Client: My target is the DNA mismatch endonuclease Vsr from Acidisoma cellulosilyticum, or possibly one domain of it. The site spans helices, a strand and a loop.

The target sequence is: MAAIRTGNTKPELAVRRALHARGFRYRLHVKALPGTPDLVMPGRRVAVFVHGCFWHGCLKCDRGIRRPKENAEFWAKKLTQNQARDSRNVVDLQALGWRVVTFWECDTRSKEKLESAIDGLQTFVRV

The starting minibinder, 63 residues long, is: QAKWIDSRSLRIFPEELADGRVLYTLEFIDENNLSRVVTVEAPAGATEVEVDGYRFRLDRLLQ

Modelled complex:
């Protein structure tokens, strides 16, 4: 986990470009916030994470379900720890008054999926 | 008008509190296909909860 980069990933860059194209303004990698969200929209009090589907256990695609058979107990424990940390970061952000959105790697696999995910965000931030 | 969340796209993190209630942290996919997290306290043994306009079945408590 420590050897894997957590910022500026391909899925993150895809989400950022699509948001920018729609006129959203954001700041990147604000370390002062719990979990260091991949981007934030301060004027809207919205924080955004972009998660790799394998490493964070996506609820939407098969990559979140499949696990290596070798050292299965280790990987299951690691995934549970990651998921618990992810959830705690979101709860902490909400306690600070932030609304939190998570995009997944699979959301960026096609133009259609990415546009649909950004549509969802746009609806979410309006309220 | 609370929306039912599909249990197949739900992850539940229960934490027992000192008074016997349970704090549920619920990760789910909303109607806009976004991953969301909400929290709610409920009595031990609760089979469903409602929070933030969403309803969740805690069906694993029925096994």
């Amino acid at each position: 986990m420590a050897a894997i980069r957590t910022g500026n990933t391909k899925p993150e860059l895809a989400v950022r470009r699509a948001l920018h194209a729609r006129g959203f303004r954001y700041r990147l990698h604000v370390k002062a916030l719990p979990g260091t969200p991949d981007l934030v929209m301060p004027g809207r009090r919205v924080a955004v994470f972009v998660h790799g589907c394998f490493w964070h256990g996506c609820l939407k695609c098969d990559r979140g379900i499949r696990r290596p058979k070798e050292n299965a107990e280790f990987w299951a424990k690691k995934l549970t720890q990651n998921q618990a940390r992810d959830s705690r970061n979101v709860v902490d952000l909400q306690a600070l008054g932030w609304r939190v959105v998570t995009f997944w790697e699979c959301d960026t696999r096609s133009k259609e999926k990415l546009e649909s995910a950004i549509d969802g965000l746009q609806t979410f931030v309006r309220v | 008008q609370a929306k039912w969340i599909d249990s197949r796209s739900l992850r539940i993190f229960p934490e027992e509190l000192a008074d016997g209630r349970v704090l549920y942290t619920l990760e789910f996919i909303d109607e806009n296909n976004l991953s969301r997290v909400v929290t709610v306290e409920a009595p031990a043994g609760a089979t469903e909860v409602e929070v933030d306009g969403y309803r969740f079945r805690l069906d694993r408590l029925l096994q």

Consultant: Every structure and binding outcome here comes from computation, with nothing measured. We compare each variant with the reference, meaning the best design so far.

Client: The binder's Asn32 sits in a loop against the target's Gly120 and Thr123. Would you expect Asn32His to loosen the hold?

Consultant: No, the predicted hold tightens, and this variant becomes the reference. His32 only grazes Thr123, while the binder's Phe13 gains contact with the target's Ala84. The local contacts don't explain the gain, though a small shift in seating might.

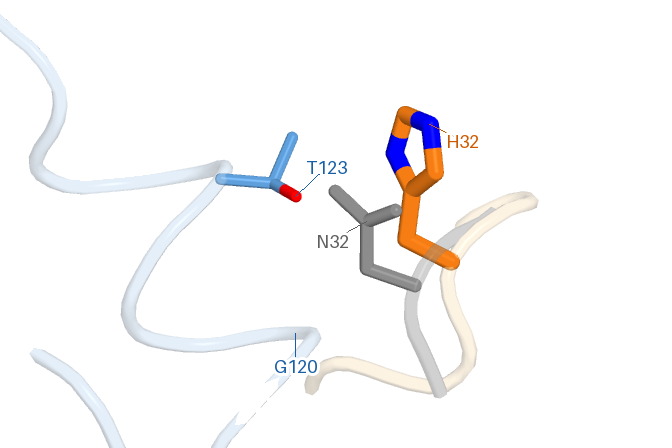
Asn32His beside the target's Gly120 and Thr123, with the old side chain gray, the new one orange and target residues blue. Dashes in these pictures mark polar contacts in a single prediction; the text goes by what most predictions agree on, which may be fewer bonds.

Client: Arg36, in the binder's third strand, rests on the target's Phe124. If Arg36Leu were built, would it beat the reference?

Consultant: Probably not; it is predicted to fall far short, with no reliable bound pose. Leucine seems a natural partner for an aromatic ring, but arginine's reach or charge may matter more.

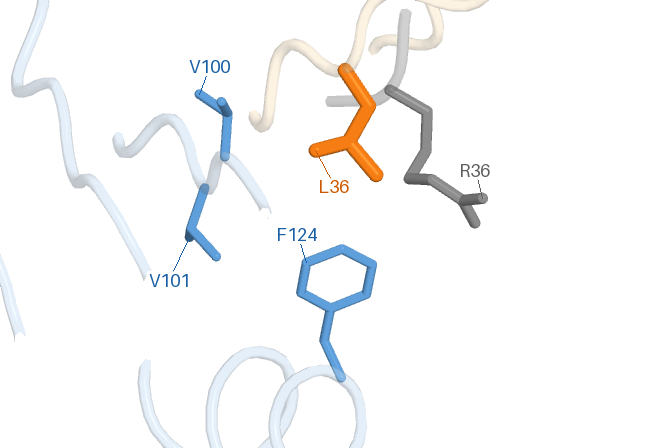
Arg36Leu laid onto the reference's pose, near the target's Val100, Val101 and Phe124.

Client: In this reference, the binder's second-strand Glu27 touches the target's Leu59 and hydrogen-bonds to its Ser87. Good or bad for binding: Glu27Gln?

Consultant: Bad, by prediction. Gln27 keeps the Leu59 contact but loses the hydrogen bond. A neutral amide may be a poorer partner for that hydroxyl than a carboxylate.

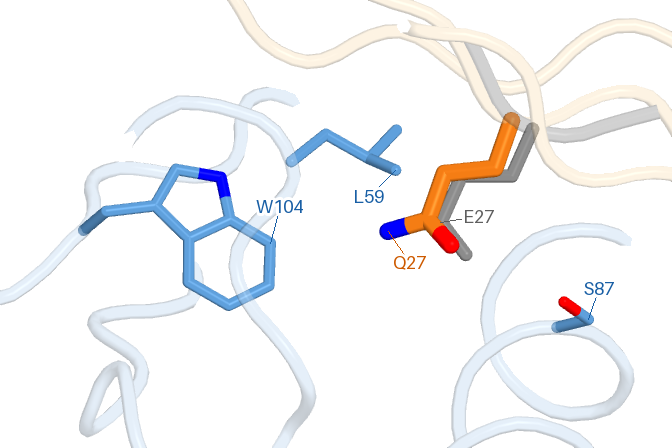
Glu27Gln with the target's Leu59, Ser87 and Trp104.

Client: Would you expect Glu27Ala, at that same contact with Leu59 and Ser87, to weaken binding?

Consultant: Yes, greatly in the model. Ala27 has no bond to Ser87 and hardly reaches Leu59. The binder's Leu34 picks up the target's Val101, but Phe13 loses Ala84. Giving up both the bond and the packing probably costs more than the bond alone.

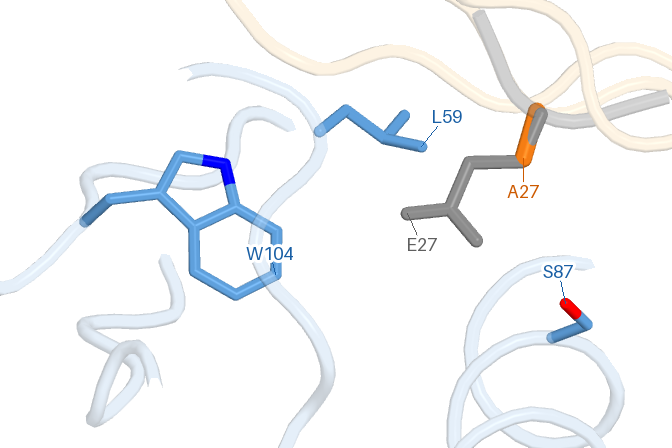
Glu27Ala with the target's Leu59, Ser87 and Trp104.

Client: The binder's Phe13, in its first strand, covers the target's Gln83, Ala84 and Ser87. Would a Phe13Leu variant outdo the reference?

Consultant: Probably not; its computed binding is weaker. Leu13 merely brushes Ser87, suggesting that it cannot span this helix surface as the ring does in this pose.

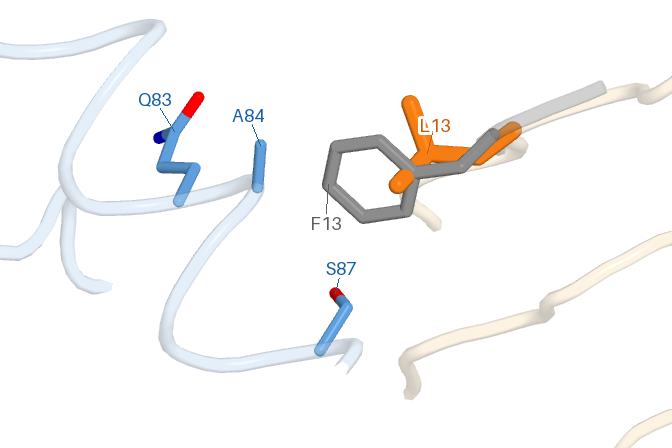
Phe13Leu with the target's Gln83, Ala84 and Ser87.

Client: Back to the binder's Glu27, which meets Leu59 and Ser87. Is Glu27Arg good or bad for binding?

Consultant: Very bad, the prediction says, and no credible complex emerges. A longer, positive side chain probably cannot replace glutamate as Ser87's hydrogen-bond acceptor.

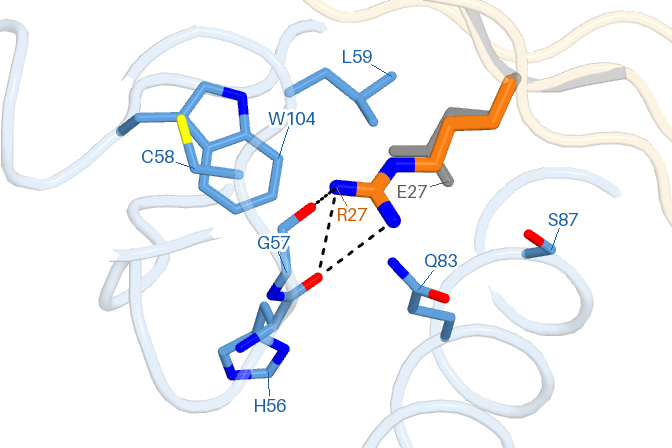
Glu27Arg with target residues including Leu59, Gln83, Ser87 and Trp104.

Client: The binder's third-strand Val37 touches the target's Val90, and its backbone hydrogen-bonds to Gln94. Should I expect Val37Ser to loosen the grip?

Consultant: No, the modelled grip is much tighter, so Asn32His+Val37Ser is now the reference. Ser37 touches Val90 and Val100 and forms a backbone-to-backbone hydrogen bond with Val100. Elsewhere, the binder's Glu15 gains a salt bridge to Arg88, Leu23 meets Val91, and Thr25 hydrogen-bonds to Ser87, while Phe13 loses Ala84. The smaller side chain probably lets the binder's strand settle against the target's, reseating the whole sheet.

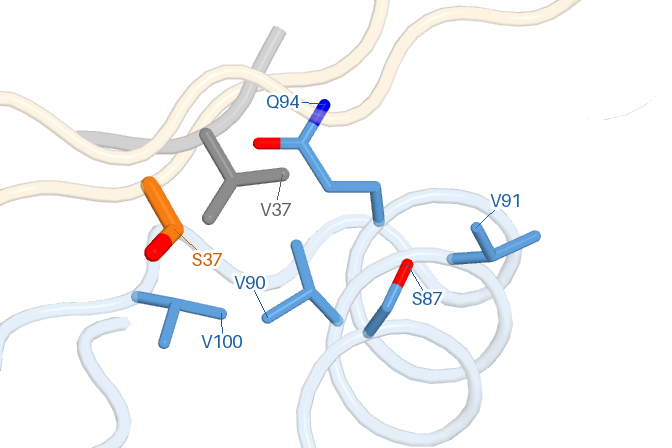
Val37Ser with the target's Ser87, Val90, Val91, Gln94 and Val100.

Client: The binder's Arg36 still lies on the target's Phe124. Built on this reference, would Arg36Leu come out ahead?

Consultant: Probably not; predicted binding is again far poorer, without a dependable pose. The need for something leucine lacks appears to hold in both backgrounds.

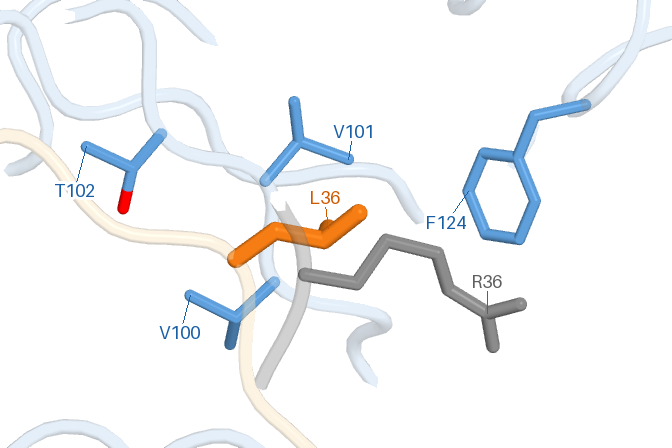
Arg36Leu laid onto the reference's pose, near the target's Val100, Val101, Thr102 and Phe124.

Client: The binder's Phe13 now touches just Gln83 and Ser87 on the target. Good or bad: Phe13Ile?

Consultant: Neither, as computed, so the reference stays. Ile13 keeps both contacts, suggesting that this pose does not require an aromatic ring.

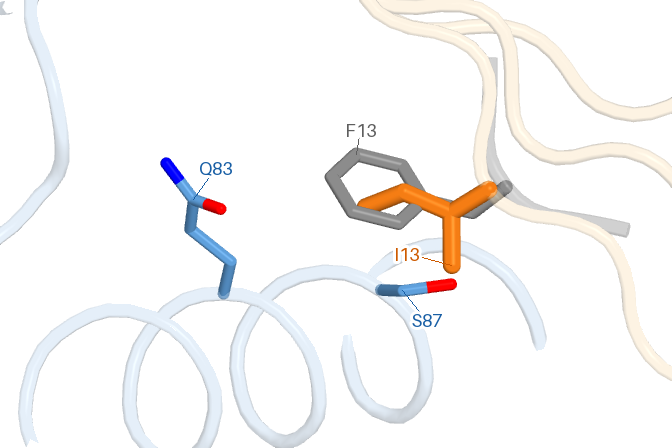
Phe13Ile with the target's Gln83 and Ser87.

Client: The binder's first-strand Arg11 hydrogen-bonds to the backbone of the target's Gly57 and leans on Leu59. Would you expect Arg11Ser to loosen the hold?

Consultant: Yes, the predicted hold loosens sharply, and the placement becomes uncertain. Serine is presumably too short to reach that loop's backbone or lie along Leu59.

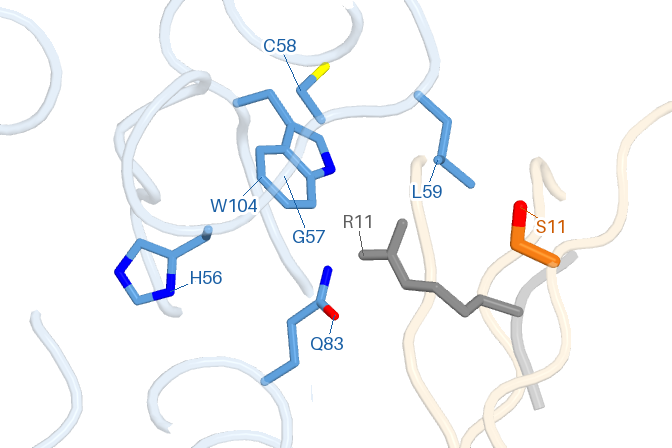
Arg11Ser with target residues including His56, Gly57, Cys58 and Leu59.

Client: Next door, the binder's Leu10 only skims the target's Leu59. If Leu10Ile were made, would it bind better?

Consultant: Probably not; the two are predicted to be about even. Ile10 skims Leu59 too, so the altered branching likely matters little at this fringe.

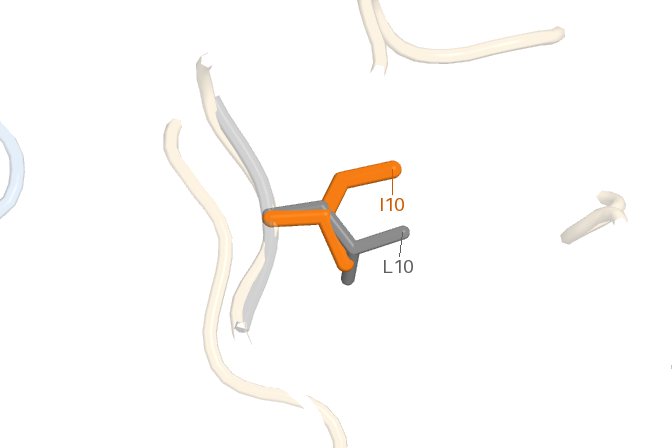
Leu10Ile, with no target residue close enough to be drawn.

Client: And Leu10Phe, at that same glancing contact with Leu59: good or bad?

Consultant: Neither, in the model. The larger ring still makes little contact, so added bulk here seems to find nothing to fill.

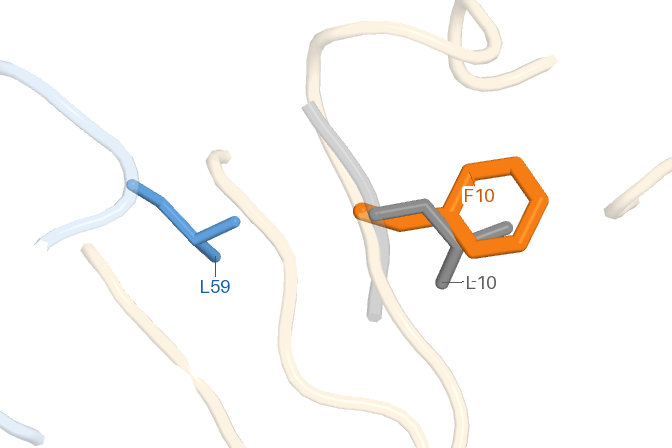
Leu10Phe with the target's Leu59.

Client: The binder's first-strand Glu15 forms that salt bridge with the target's Arg88. Would Glu15Gln be expected to weaken the hold?

Consultant: No, the computed hold is essentially unchanged. Gln15 loses the bridge and just brushes Val91. Water competes well for surface charges, which may be why this pair adds little.

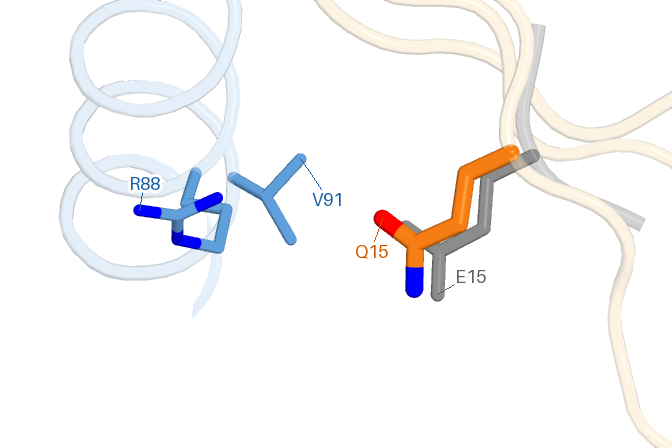
Glu15Gln with the target's Arg88 and Val91.

Client: The binder's second-strand Thr25 hydrogen-bonds to the target's Ser87 and sits against Ser87 and Val90. Assuming Thr25Gln were built, would it beat the reference?

Consultant: Probably not; it falls short in the prediction. Gln25 keeps those contacts and adds Val91, and the binder's Ser37 gains a backbone hydrogen bond to Gln94. But the binder's Asn33 loses hydrogen bonds to Lys60 and Ser116, and its Thr39 comes off Val90. The longer side chain may nudge the sheet, trading local gains for losses elsewhere.

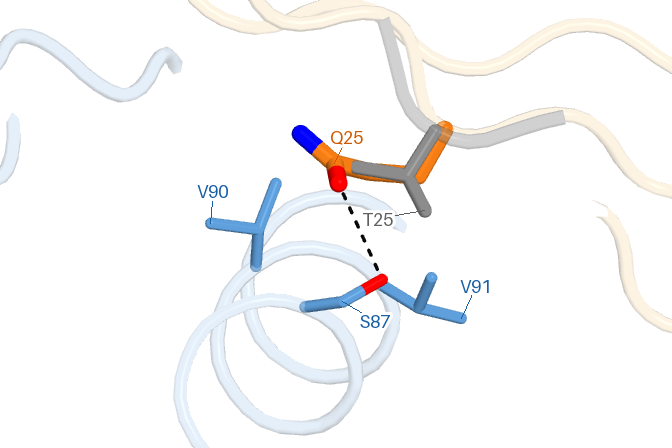
Thr25Gln with the target's Ser87, Val90 and Val91.

Client: On the same strand, the binder's Leu23 rests on the target's Val91. Good or bad for binding: Leu23Met?

Consultant: Neither, by prediction. Met23 makes only faint contact with Val91, so close packing here is probably dispensable.

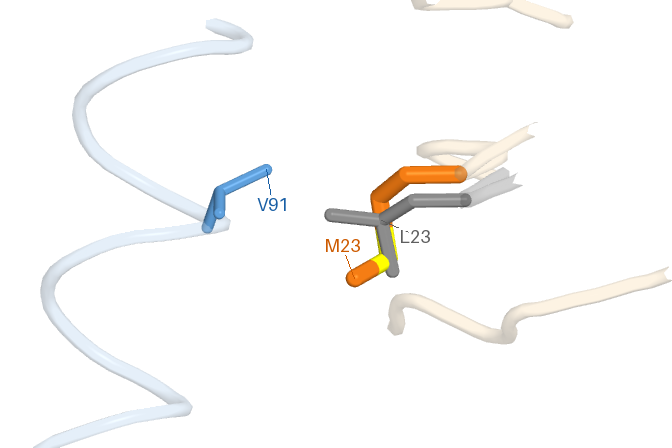
Leu23Met with the target's Val91.

Client: Would you expect Arg36Ile to loosen the hold, given the binder's arginine lies on the target's Phe124?

Consultant: Yes, severely in the model, with no convincing docked arrangement. Isoleucine suits strands, yet fares like leucine. Arginine's flat, charged tip can pair with aromatic rings, which might matter, but the contact with Phe124 alone doesn't explain such a large loss.

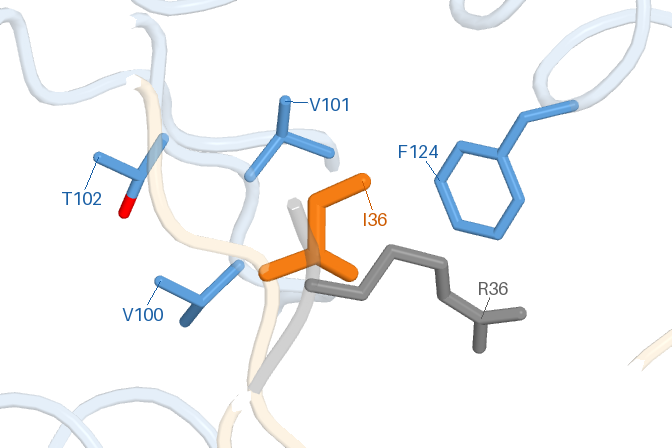
Arg36Ile laid onto the reference's pose, near the target's Val100, Val101, Thr102 and Phe124.

Client: With the binder's Phe13 on Gln83 and Ser87, would Phe13Leu beat the present reference?

Consultant: Probably not; they come out about level in predicted binding. Leu13 now keeps both contacts, whereas the same swap lost them before Val37Ser. The reseated sheet apparently brings that helix within a smaller side chain's reach.

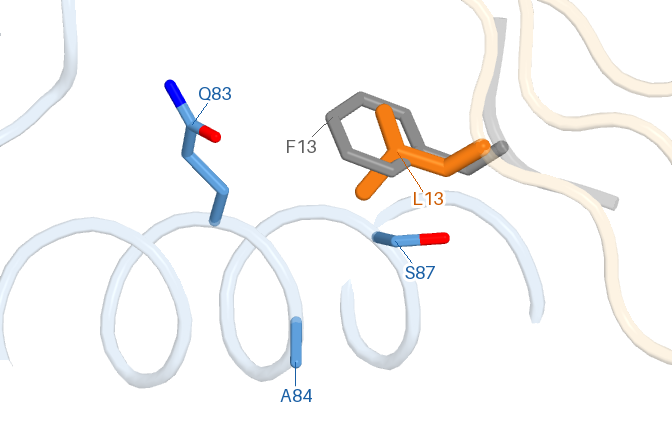
Phe13Leu with the target's Gln83, Ala84 and Ser87.

Client: The binder's third-strand Thr39 touches the target's Val90, Val91 and Gln94, and hydrogen-bonds to Gln94. Is Thr39Trp good or bad?

Consultant: Very bad, as modelled, leaving no trustworthy pose. Tryptophan removes the hydroxyl and probably crowds the helix.

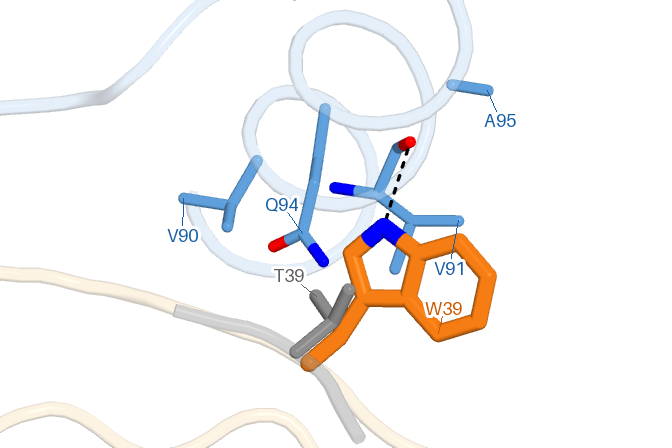
Thr39Trp with the target's Val90, Val91, Gln94 and Ala95.

Client: Which design is best overall?

Consultant: Asn32His+Val37Ser, which is predicted to bind far better than the start, with a confidently modelled interface.

Its sequence is: QAKWIDSRSLRIFPEELADGRVLYTLEFIDEHNLSRSVTVEAPAGATEVEVDGYRFRLDRLLQ

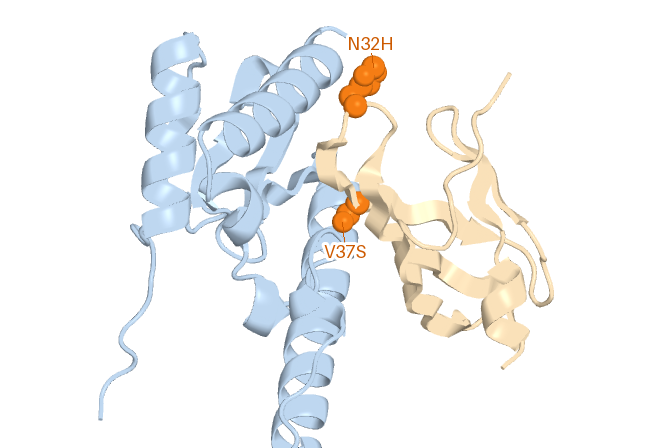
The whole final complex, with the target pale blue, the binder pale orange and the side chains that differ from the start as orange spheres.

Client: So what does this target want from a binder?

Consultant: The predictions favor a sheet whose third strand pairs with the target's strand, through backbone bonds from Ser35 to Thr102 and Ser37 to Val100. Beside these, the binder's Leu34 nestles among Val101, Gly120, Leu121 and Phe124, and its Ile29 and Asn33 meet the loop around Lys60, though those side chains are not varied here.

On the binder, they favor a small serine at 37, histidine over asparagine at 32, arginine at 11 for the Gly57 loop, and arginine at 36 for Phe124. Compact, hydrogen-bonding threonines suit 25 and 39, facing the helix from Ser87 to Gln94. Glutamate is preferred at 27 in the earlier pose, although it is no longer a clear contact in the final one. Binder positions 10, 15 and 23 tolerate the swaps tried, and 13 accepts leucine or isoleucine once Ser37 is present.

The predictions argue against shortening Arg11, replacing Arg36 with a branched hydrophobic residue, or enlarging either threonine. They also suggest rechecking a swap whenever the pose shifts, since an extra contact or a salt bridge need not improve modelled binding.